# Minibinder mutants against a Sphingomonadales acyl-CoA thioesterase

Target sequence: MGHVNNSVYLRWVQDAVVDYWQSVAPKEAVARHLWVAMKHEITYLKPSFLQDVVVADVVAEKVEGARAFFTTVVKRGEEVVSEIRSCWCCLDATSLRPVRLARDIAARFVGD

Starting binder: MRRLTATIRRDARGRFLITLRDEDGRPVPTPRSAPDLEEAVRLVMRKARAVGARSLSIEPKFADAAEARRLQAQ

Structure prediction before any mutation:
């Protein structure tokens, strides 16, 4: 349930991404990887107010090497008010350098 | 309607530096820094709404992998 205040939904989206990763990945993979946001592109489709309560539906689109791509649709009721396209990078927890995600783990992260 | 890009970088003292620009690369007035990433993001989102921007791109520039470790290891 992604009900959040319109002024803070980006923080919620970021937390949802990390929580989702931790829920599908093996414990060893969680311990060895960190996720950092590289870019969020927010498109405002309809007027909304900062105090609006919105639902954010986050979908993992694909993983390419060390990068994961997400689309978030933000709704007020049934009305889509904004879309967010995000790119995240997977880092090795020790070296802090980008690291390619193993194919089987990447498949768990991307939902079909 | 304007398309804005925000770049947020963490300096050596742990402050989050904010640069906000329009599609022509011209600066858009905004507070120059924030104490954490969440506040920096909130500030640029509020400014984008205030000027009626059509879109806002936020680029945290890998804002401190050490902070990501702290947040995700808990």
């Amino acid at each position: 349930m992604g009900h959040v205040n319109n002024s803070v939904y980006l923080r919620w989206v970021q937390d949802a991404v990390v929580d989702y990763w931790q829920s599908v990945a093996p414990k060893e993979a969680v311990a060895r990887h960190l996720w950092v946001a590289m870019k969020h592109e927010i498109t405002y489709l309809k007027p909304s107010f900062l105090q609006d309560v919105v639902v954010a539906d986050v979908v993992a689109e694909k993983v390419e090497g060390a990068r994961a791509f997400f689309t978030t649709v933000v709704k007020r009721g049934e009305e889509v008010v904004s879309e967010i396209r995000s790119c995240w990078c997977c880092l090795d927890a020790t070296s802090l350098r980008p690291v390619r995600l193993a194919r089987d783990i990447a498949a768990r992260f991307v939902g079909d | 309607m304007r398309r804005l890009t925000a770049t947020i970088r963490r300096d050596a003292r742990g402050r989050f530096l904010i640069t906000l620009r329009d599609e022509d690369g011209r600066p858009v007035p905004t507070p120059r820094s924030a104490p954490d990433l969440e506040e920096a993001v909130r500030l640029v989102m509020r400014k984008a709404r205030a000027v009626g921007a059509r879109s806002l791109s936020i680029e945290p520039k890998f804002a401190d992998a050490a902070e990501a470790r702290r947040l995700q290891a808990q």

All structures and outcomes here are computer predictions, and no binding has been measured.

## 1. Position 72

The first mutant has leucine in place of Gln72, a second-helix residue that rests on the target's Val18, Leu34 and Trp35 and hydrogen-bonds to Gln22 and the Trp35 backbone. Swap in leucine and the binder is predicted to end up weaker than the starting design, which remains the incumbent. Leu72 touches the target's Val36 instead, and the binder's Pro60 loses the target's Met38. The missing amide probably matters, since a hydrocarbon side chain cannot hydrogen-bond.

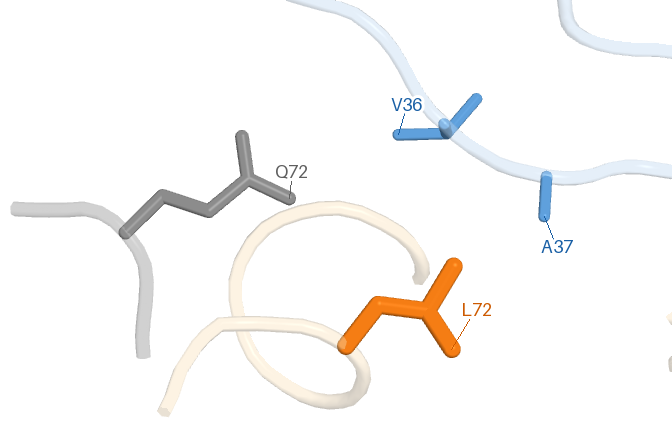
Leucine (orange) in place of Gln72 (gray), with the old binder overlaid on the new pose and the target's Val36 and Ala37 in blue. In every panel, a dashed line is a polar contact in that particular model; the description keeps to bonds found in a majority of the models.

## 2. Positions 61, 69 and 72

Arginine goes in place of Lys61, proline in place of Arg69 and arginine in place of Gln72. Loop residue Lys61 only grazes the target's Met38, while Arg69, on Gln72's helix, lies against the target's Leu34 and hydrogen-bonds to the Ala93 backbone. This mutant should bind far less avidly than the incumbent. The pose moves, Arg61 and Pro69 find no lasting contact, and Arg72 keeps only the target's Val18. Proline may distort the helix, though no mutation is tested alone.

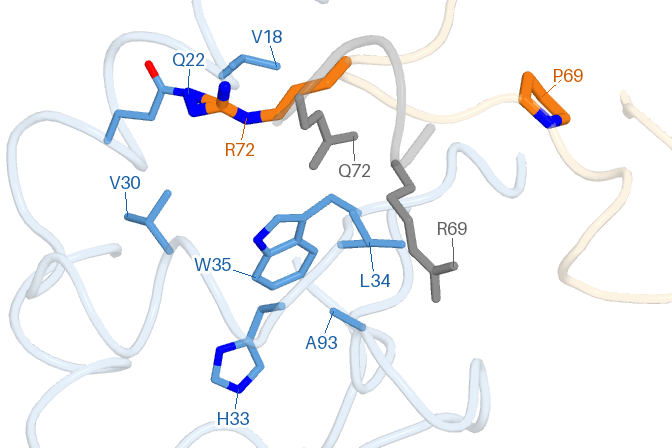
Arginine in place of Gln72 and proline in place of Arg69, near the target's Val18, Leu34, Trp35 and Ala93.

## 3. Positions 58, 62 and 65

This mutant has arginine in place of Ile58, leucine in place of Phe62 and glycine in place of Ala65. Ile58, in the third strand, pairs backbones with the target's His40. The loop's Phe62 contacts the target's Val36, Met38 and Cys89, and second-helix Ala65 meets its Leu96. Swapped into the incumbent, these mutations severely impair predicted binding. No reliable pose emerges. An awkwardly placed charge, a lost ring or a looser helix could each contribute.

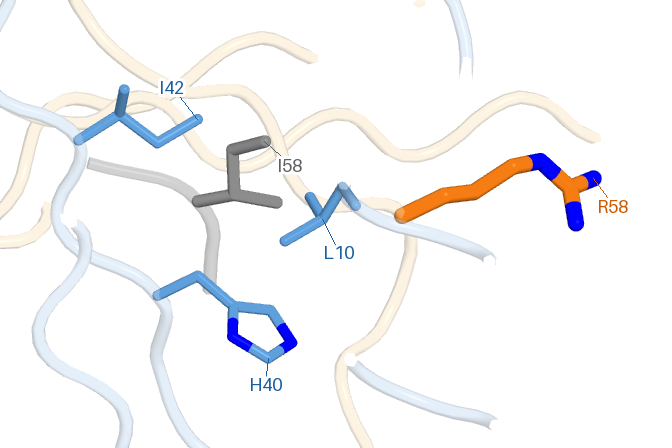
Arginine in place of Ile58, overlaid on the earlier pose by the target's Leu10, His40 and Ile42.

## 4. Position 59

Tryptophan goes in place of Glu59, a third-strand residue lying against the target's Lys39. Built from the incumbent, the variant is predicted to be neither clearly stronger nor weaker, and is not kept. Trp59 also rests on that lysine, suggesting that glutamate's negative charge is dispensable and that the ring adds little.

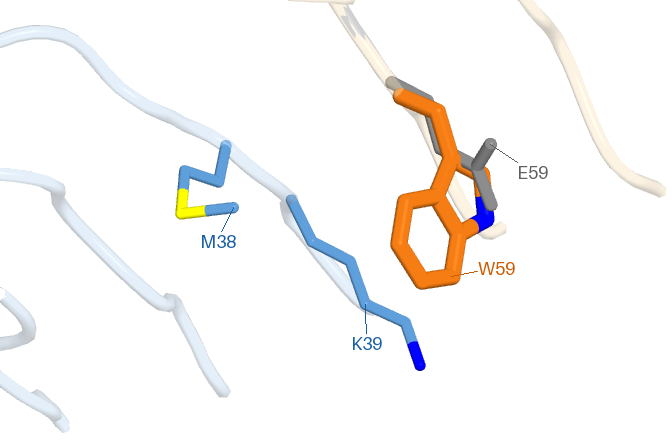
Tryptophan in place of Glu59, beside the target's Met38 and Lys39.

## 5. Position 45

Glutamate goes in place of Met45, which reaches from the first helix to the target's Tyr9, Leu10 and Ile42. With this swap the binder is predicted to end up stronger, and it becomes the incumbent. Glu45 keeps the Ile42 contact and hydrogen-bonds to the target's Tyr44. The binder's Leu56 also settles against that tyrosine, while Glu59 eases off the target's Lys39. In this background, the new contacts with the tyrosine apparently outweigh the lost hydrophobic packing.

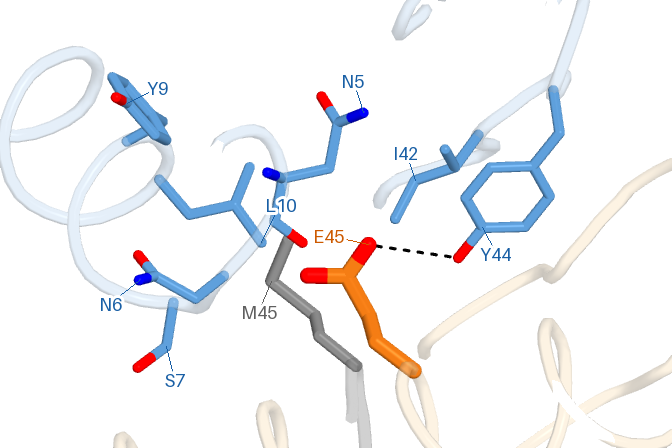
Glutamate in place of Met45, among the target's Tyr9, Leu10, Ile42 and Tyr44.

## 6. Positions 55, 56 and 72

The mutations are glutamate in place of Ser55, isoleucine in place of Leu56 and leucine in place of Gln72. In the third strand, Ser55 brushes the target's Ile42, Thr43 and Tyr44, and Leu56 pairs backbones with that isoleucine and leans on the tyrosine. Gln72 contacts the target's Val18, Leu34 and Trp35 backbone. The mutant should bind much less avidly than the incumbent. Its placement on the target is uncertain. Leu72 is unfavorable alone, and the strand mutations may add to the damage.

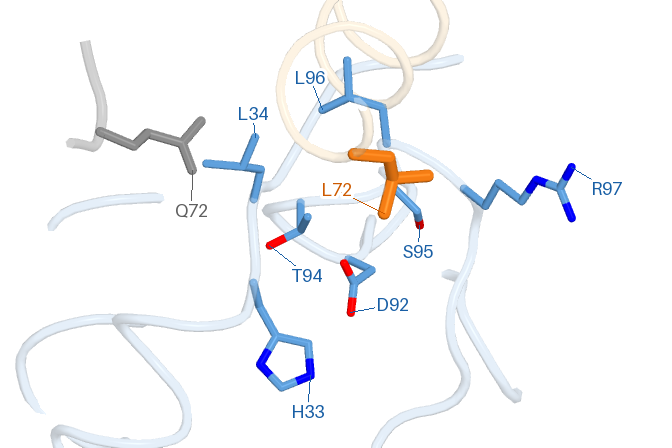
Leucine in place of Gln72, overlaid on the earlier pose near the target's His33, Leu34 and Leu96.

## 7. Positions 55, 68 and 69

Isoleucine goes in place of both Ser55 and Ala68, and valine in place of Arg69. Ser55 skims the target's Ile42 to Tyr44, and second-helix Ala68 skims its Leu34 to Val36. Arg69 rests on the target's Leu34 and Leu96 and hydrogen-bonds to the Ala93 and Thr94 backbones. Introduced into the incumbent, the mutations sharply reduce predicted binding. There is no dependable pose to inspect. Valine cannot supply arginine's hydrogen bonds, and beta-branched residues suit helices poorly, but the cause is unresolved.

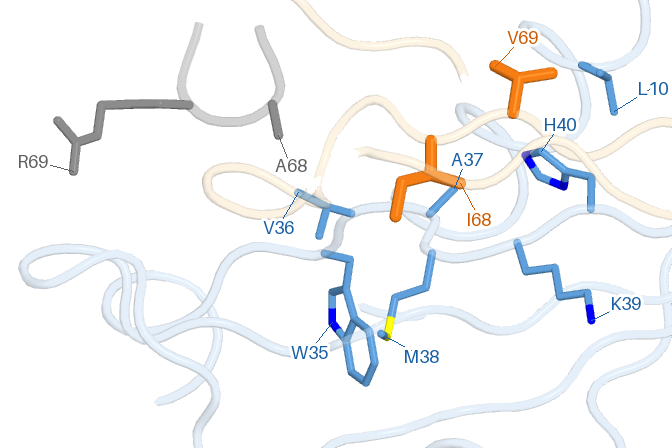
Valine in place of Arg69 and isoleucine in place of Ala68, overlaid on the earlier pose near the target's Trp35, Val36 and Met38.

## 8. Position 60

Tyrosine goes in place of Pro60, a third-strand residue touching the target's Ala37 and Met38. Of this variant and the incumbent, the variant is the stronger predicted binder, and it takes over. Tyr60 keeps those contacts, adds the target's His40 and forms a backbone hydrogen bond with its Met38. Elsewhere, Glu45 gains the target's Asn6, while Glu38 and Gln72 lose packing on the target's Arg11 and Leu34, respectively. Unlike proline, tyrosine has a backbone NH, so longer strand pairing and the ring's packing may both help.

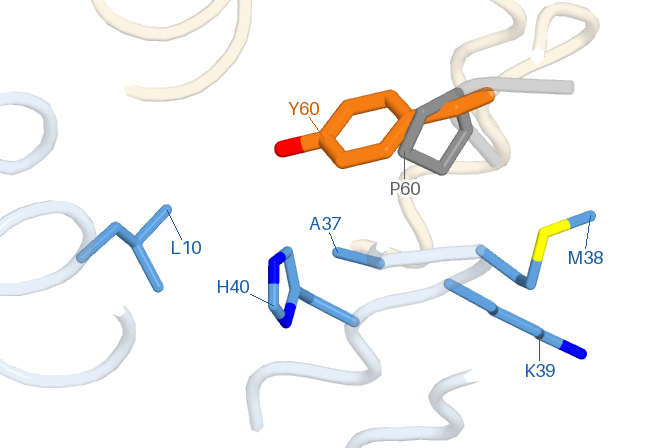
Tyrosine in place of Pro60, beside the target's Ala37, Met38 and His40.

## 9. Position 60

Aspartate goes in place of Tyr60, whose ring lies against the target's Ala37, Met38 and His40. Swap it in and the binder is expected to end up far weaker than the incumbent. The backbone bond to the target's Met38 survives, but the packing disappears. Strand pairing alone thus seems insufficient, and a charge is probably costly beside this largely nonpolar patch.

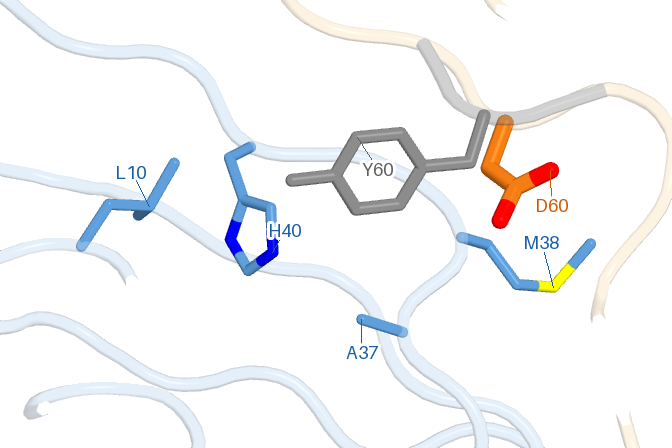
Aspartate in place of Tyr60, near the target's Leu10, Ala37, Met38 and His40.

## 10. Positions 5, 45 and 60

This mutant has serine in place of Thr5, methionine in place of Glu45 and alanine in place of Tyr60. Thr5, in the first strand, has no regular target contact. Glu45 hydrogen-bonds to the target's Asn6 and Tyr44 and touches Ile42, while Tyr60 covers the target's Ala37, Met38 and His40. The mutant should bind more avidly than the incumbent, and all three mutations carry forward.

Ser5 stays out of contact, Met45 rests on the target's Asn6, and Ala60 keeps just the backbone bond. The binder's Arg49 and Leu56 lose packing on the target's Tyr44. However, Phe62 now lies against the target's Gln14 and Ala37 and pairs backbones with that alanine. A small residue at 60 may let Phe62 settle in, though this mutant cannot separate the mutations' effects.

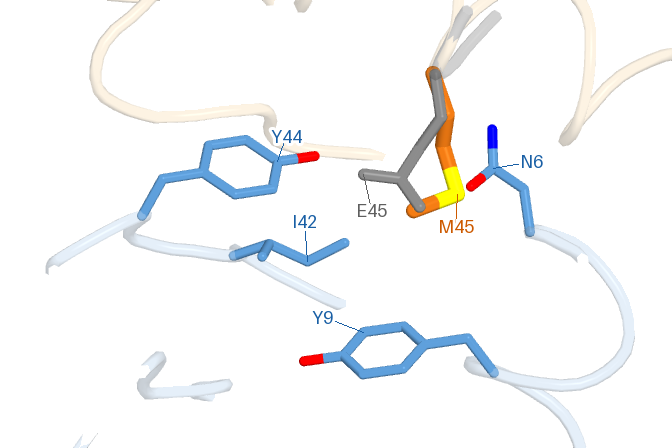
Methionine in place of Glu45, near the target's Asn6, Tyr9, Ile42 and Tyr44.

## 11. Position 60

Glutamine goes in place of Ala60, whose only contact is its backbone bond to the target's Met38. Swapped into the incumbent, it impairs predicted binding. Gln60 keeps that bond and adds one to the target's Ala37 backbone, but Phe62 loses its hold on the target's Gln14 and Ala37. The longer side chain seems to displace a more valuable interaction than it supplies.

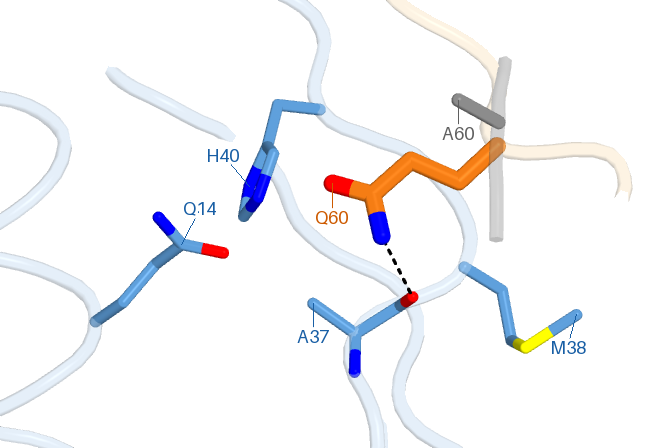
Glutamine in place of Ala60, by the target's Gln14, Ala37, Met38 and His40.

## 12. Positions 42, 58 and 60

Lysine goes in place of Arg42, valine in place of Ile58 and isoleucine in place of Ala60. First-helix Arg42 hydrogen-bonds to the target's Ser7, and Ile58 and Ala60 pair with the target's His40 and Met38 backbones. Against the incumbent, this variant is much the weaker predicted binder. The pairing holds, but Lys42 only grazes that serine and Phe62 again loses the target's Gln14 and Ala37. Met45, Ala65 and Ala68 gain the target's Leu10, Leu91 and Val36, respectively, without making up the loss. Bulk at 60 is one plausible contributor.

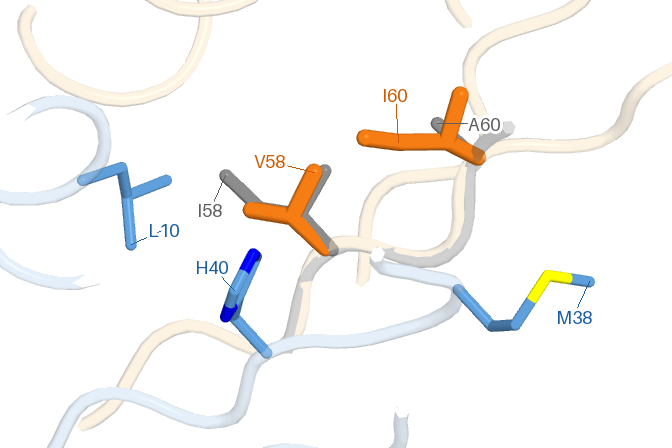
Valine in place of Ile58 and isoleucine in place of Ala60, near the target's Leu10, Met38 and His40.

## 13. Position 62

Glutamine goes in place of Phe62, which nestles against the target's Gln14, Ala37, Met38 and His40 and pairs backbones with Ala37. Make this swap and the binder is predicted to end up far weaker than the incumbent. Gln62 holds no lasting target contact. The broad, nonpolar ring appears to anchor this loop in a way that a flexible amide cannot.

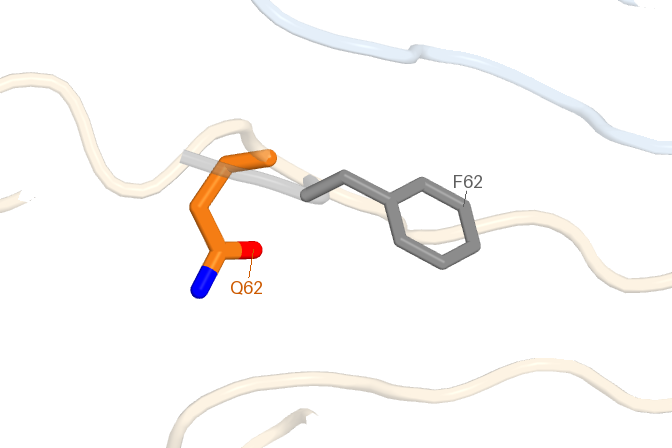
Glutamine in place of Phe62, with the old binder overlaid on the new pose and no target residue near enough to draw.

## 14. Positions 42, 58 and 59

The mutations are glutamine in place of Arg42, tyrosine in place of Ile58 and leucine in place of Glu59. Arg42 hydrogen-bonds to the target's Ser7, Ile58 pairs with the target's His40, and Glu59 brushes the target's Met38 and Lys39. The mutant should bind far less avidly than the incumbent. No trustworthy pose is found, so contacts cannot explain the result. Since position 59 accepts tryptophan, the other mutations are likelier suspects.

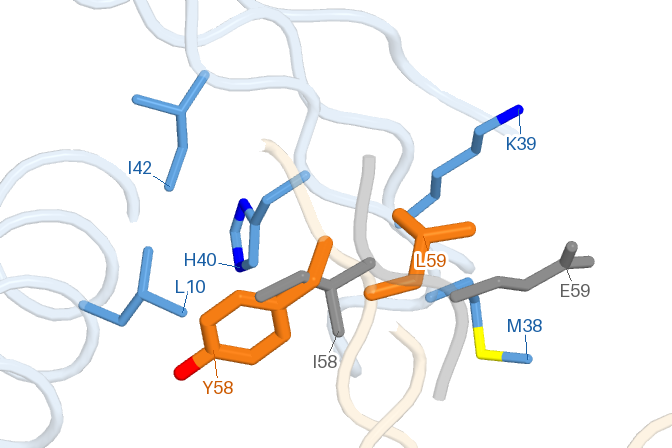
Tyrosine in place of Ile58 and leucine in place of Glu59, overlaid on the earlier pose by the target's Leu10, Lys39, His40 and Ile42.

## 15. Position 60

Methionine goes in place of Ala60, the backbone partner of the target's Met38. Placed in the incumbent, it weakens predicted binding. Met60 keeps the pairing and touches the target's Ala37, while Ala65, Ala66 and Arg69 gain the target's Leu91, Leu96 and Val36, respectively. Yet Phe62 once more loses the target's Gln14 and Ala37. Polar glutamine does the same, which points to size as the problem in this background.

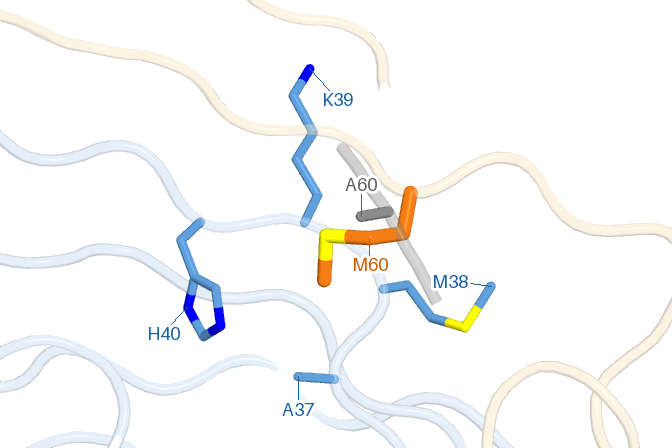
Methionine in place of Ala60, along the target's Ala37, Met38, Lys39 and His40.

## 16. Position 72

Valine goes in place of Gln72, which rests on the target's Val18 and Trp35 and hydrogen-bonds to Gln22 and the Trp35 backbone. Built from the incumbent, the variant is by far the weaker predicted binder. Val72 merely skims the target's Leu34 and Leu96, and Ala65 loses that Leu96. A new salt bridge from the binder's Arg3 to the target's Glu41 does not compensate. As with leucine, losing the amide probably loosens the second helix's grip.

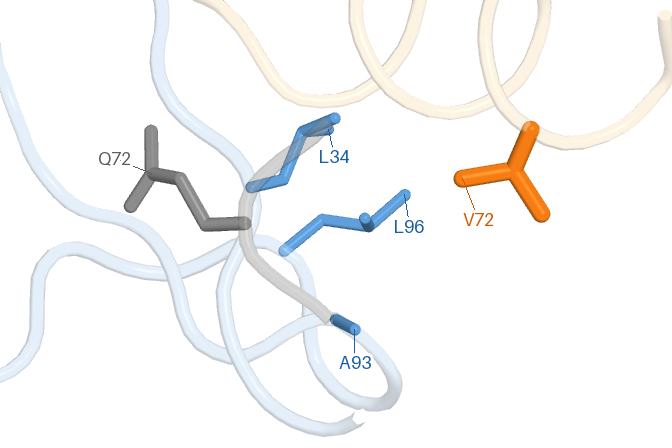
Valine in place of Gln72, with the old binder overlaid on the new pose near the target's Leu34, Ala93 and Leu96.

## The overall best design

Mutant 10 is the best design, with a confidently modelled interface and far better predicted binding than the start. Because position 45 returns to methionine, it differs only by serine in place of Thr5 and alanine in place of Pro60.

Final binder: MRRLSATIRRDARGRFLITLRDEDGRPVPTPRSAPDLEEAVRLVMRKARAVGARSLSIEAKFADAAEARRLQAQ

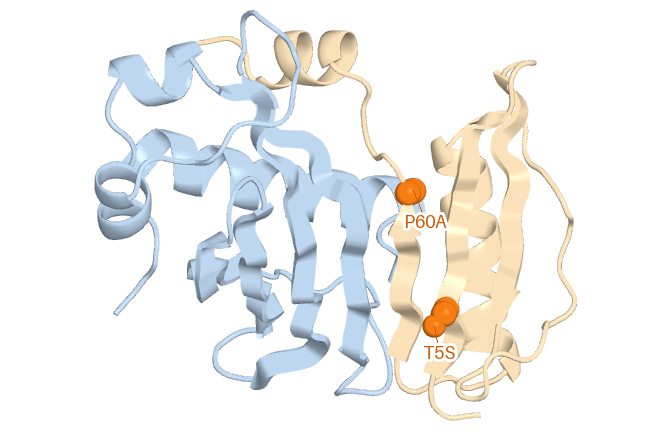
The final complex, with the target pale blue, the binder pale orange and the side chains that differ from the start as orange spheres.

## What the target wants

The predictions favor a binder that pairs with the target's strand, using the backbones of binder residues 54, 56, 58, 60 and 62 against the target's Tyr44, Ile42, His40, Met38 and Ala37. Position 62 does best with phenylalanine, and position 60 with an alanine that appears to leave it room. Tyrosine at 60 improves on proline, but aspartate, glutamine and methionine each fall short of the residue they replace.

On the second helix, the predictions favor glutamine at 72, whose amide can bond to the target's Trp35 backbone, and disfavor leucine or valine. Arg69, bonded to the target's Ala93 backbone, is worth keeping, as are Ile58 and the first helix's Arg42, although these are only ever changed alongside other residues. The binder's Glu38 supplies a salt bridge to the target's Arg11, but is untested. Position 59 tolerates tryptophan, and position 45 can work with glutamate or methionine. Above all, the predictions argue against adding contacts at the expense of Phe62's packing or Gln72's hydrogen bonds.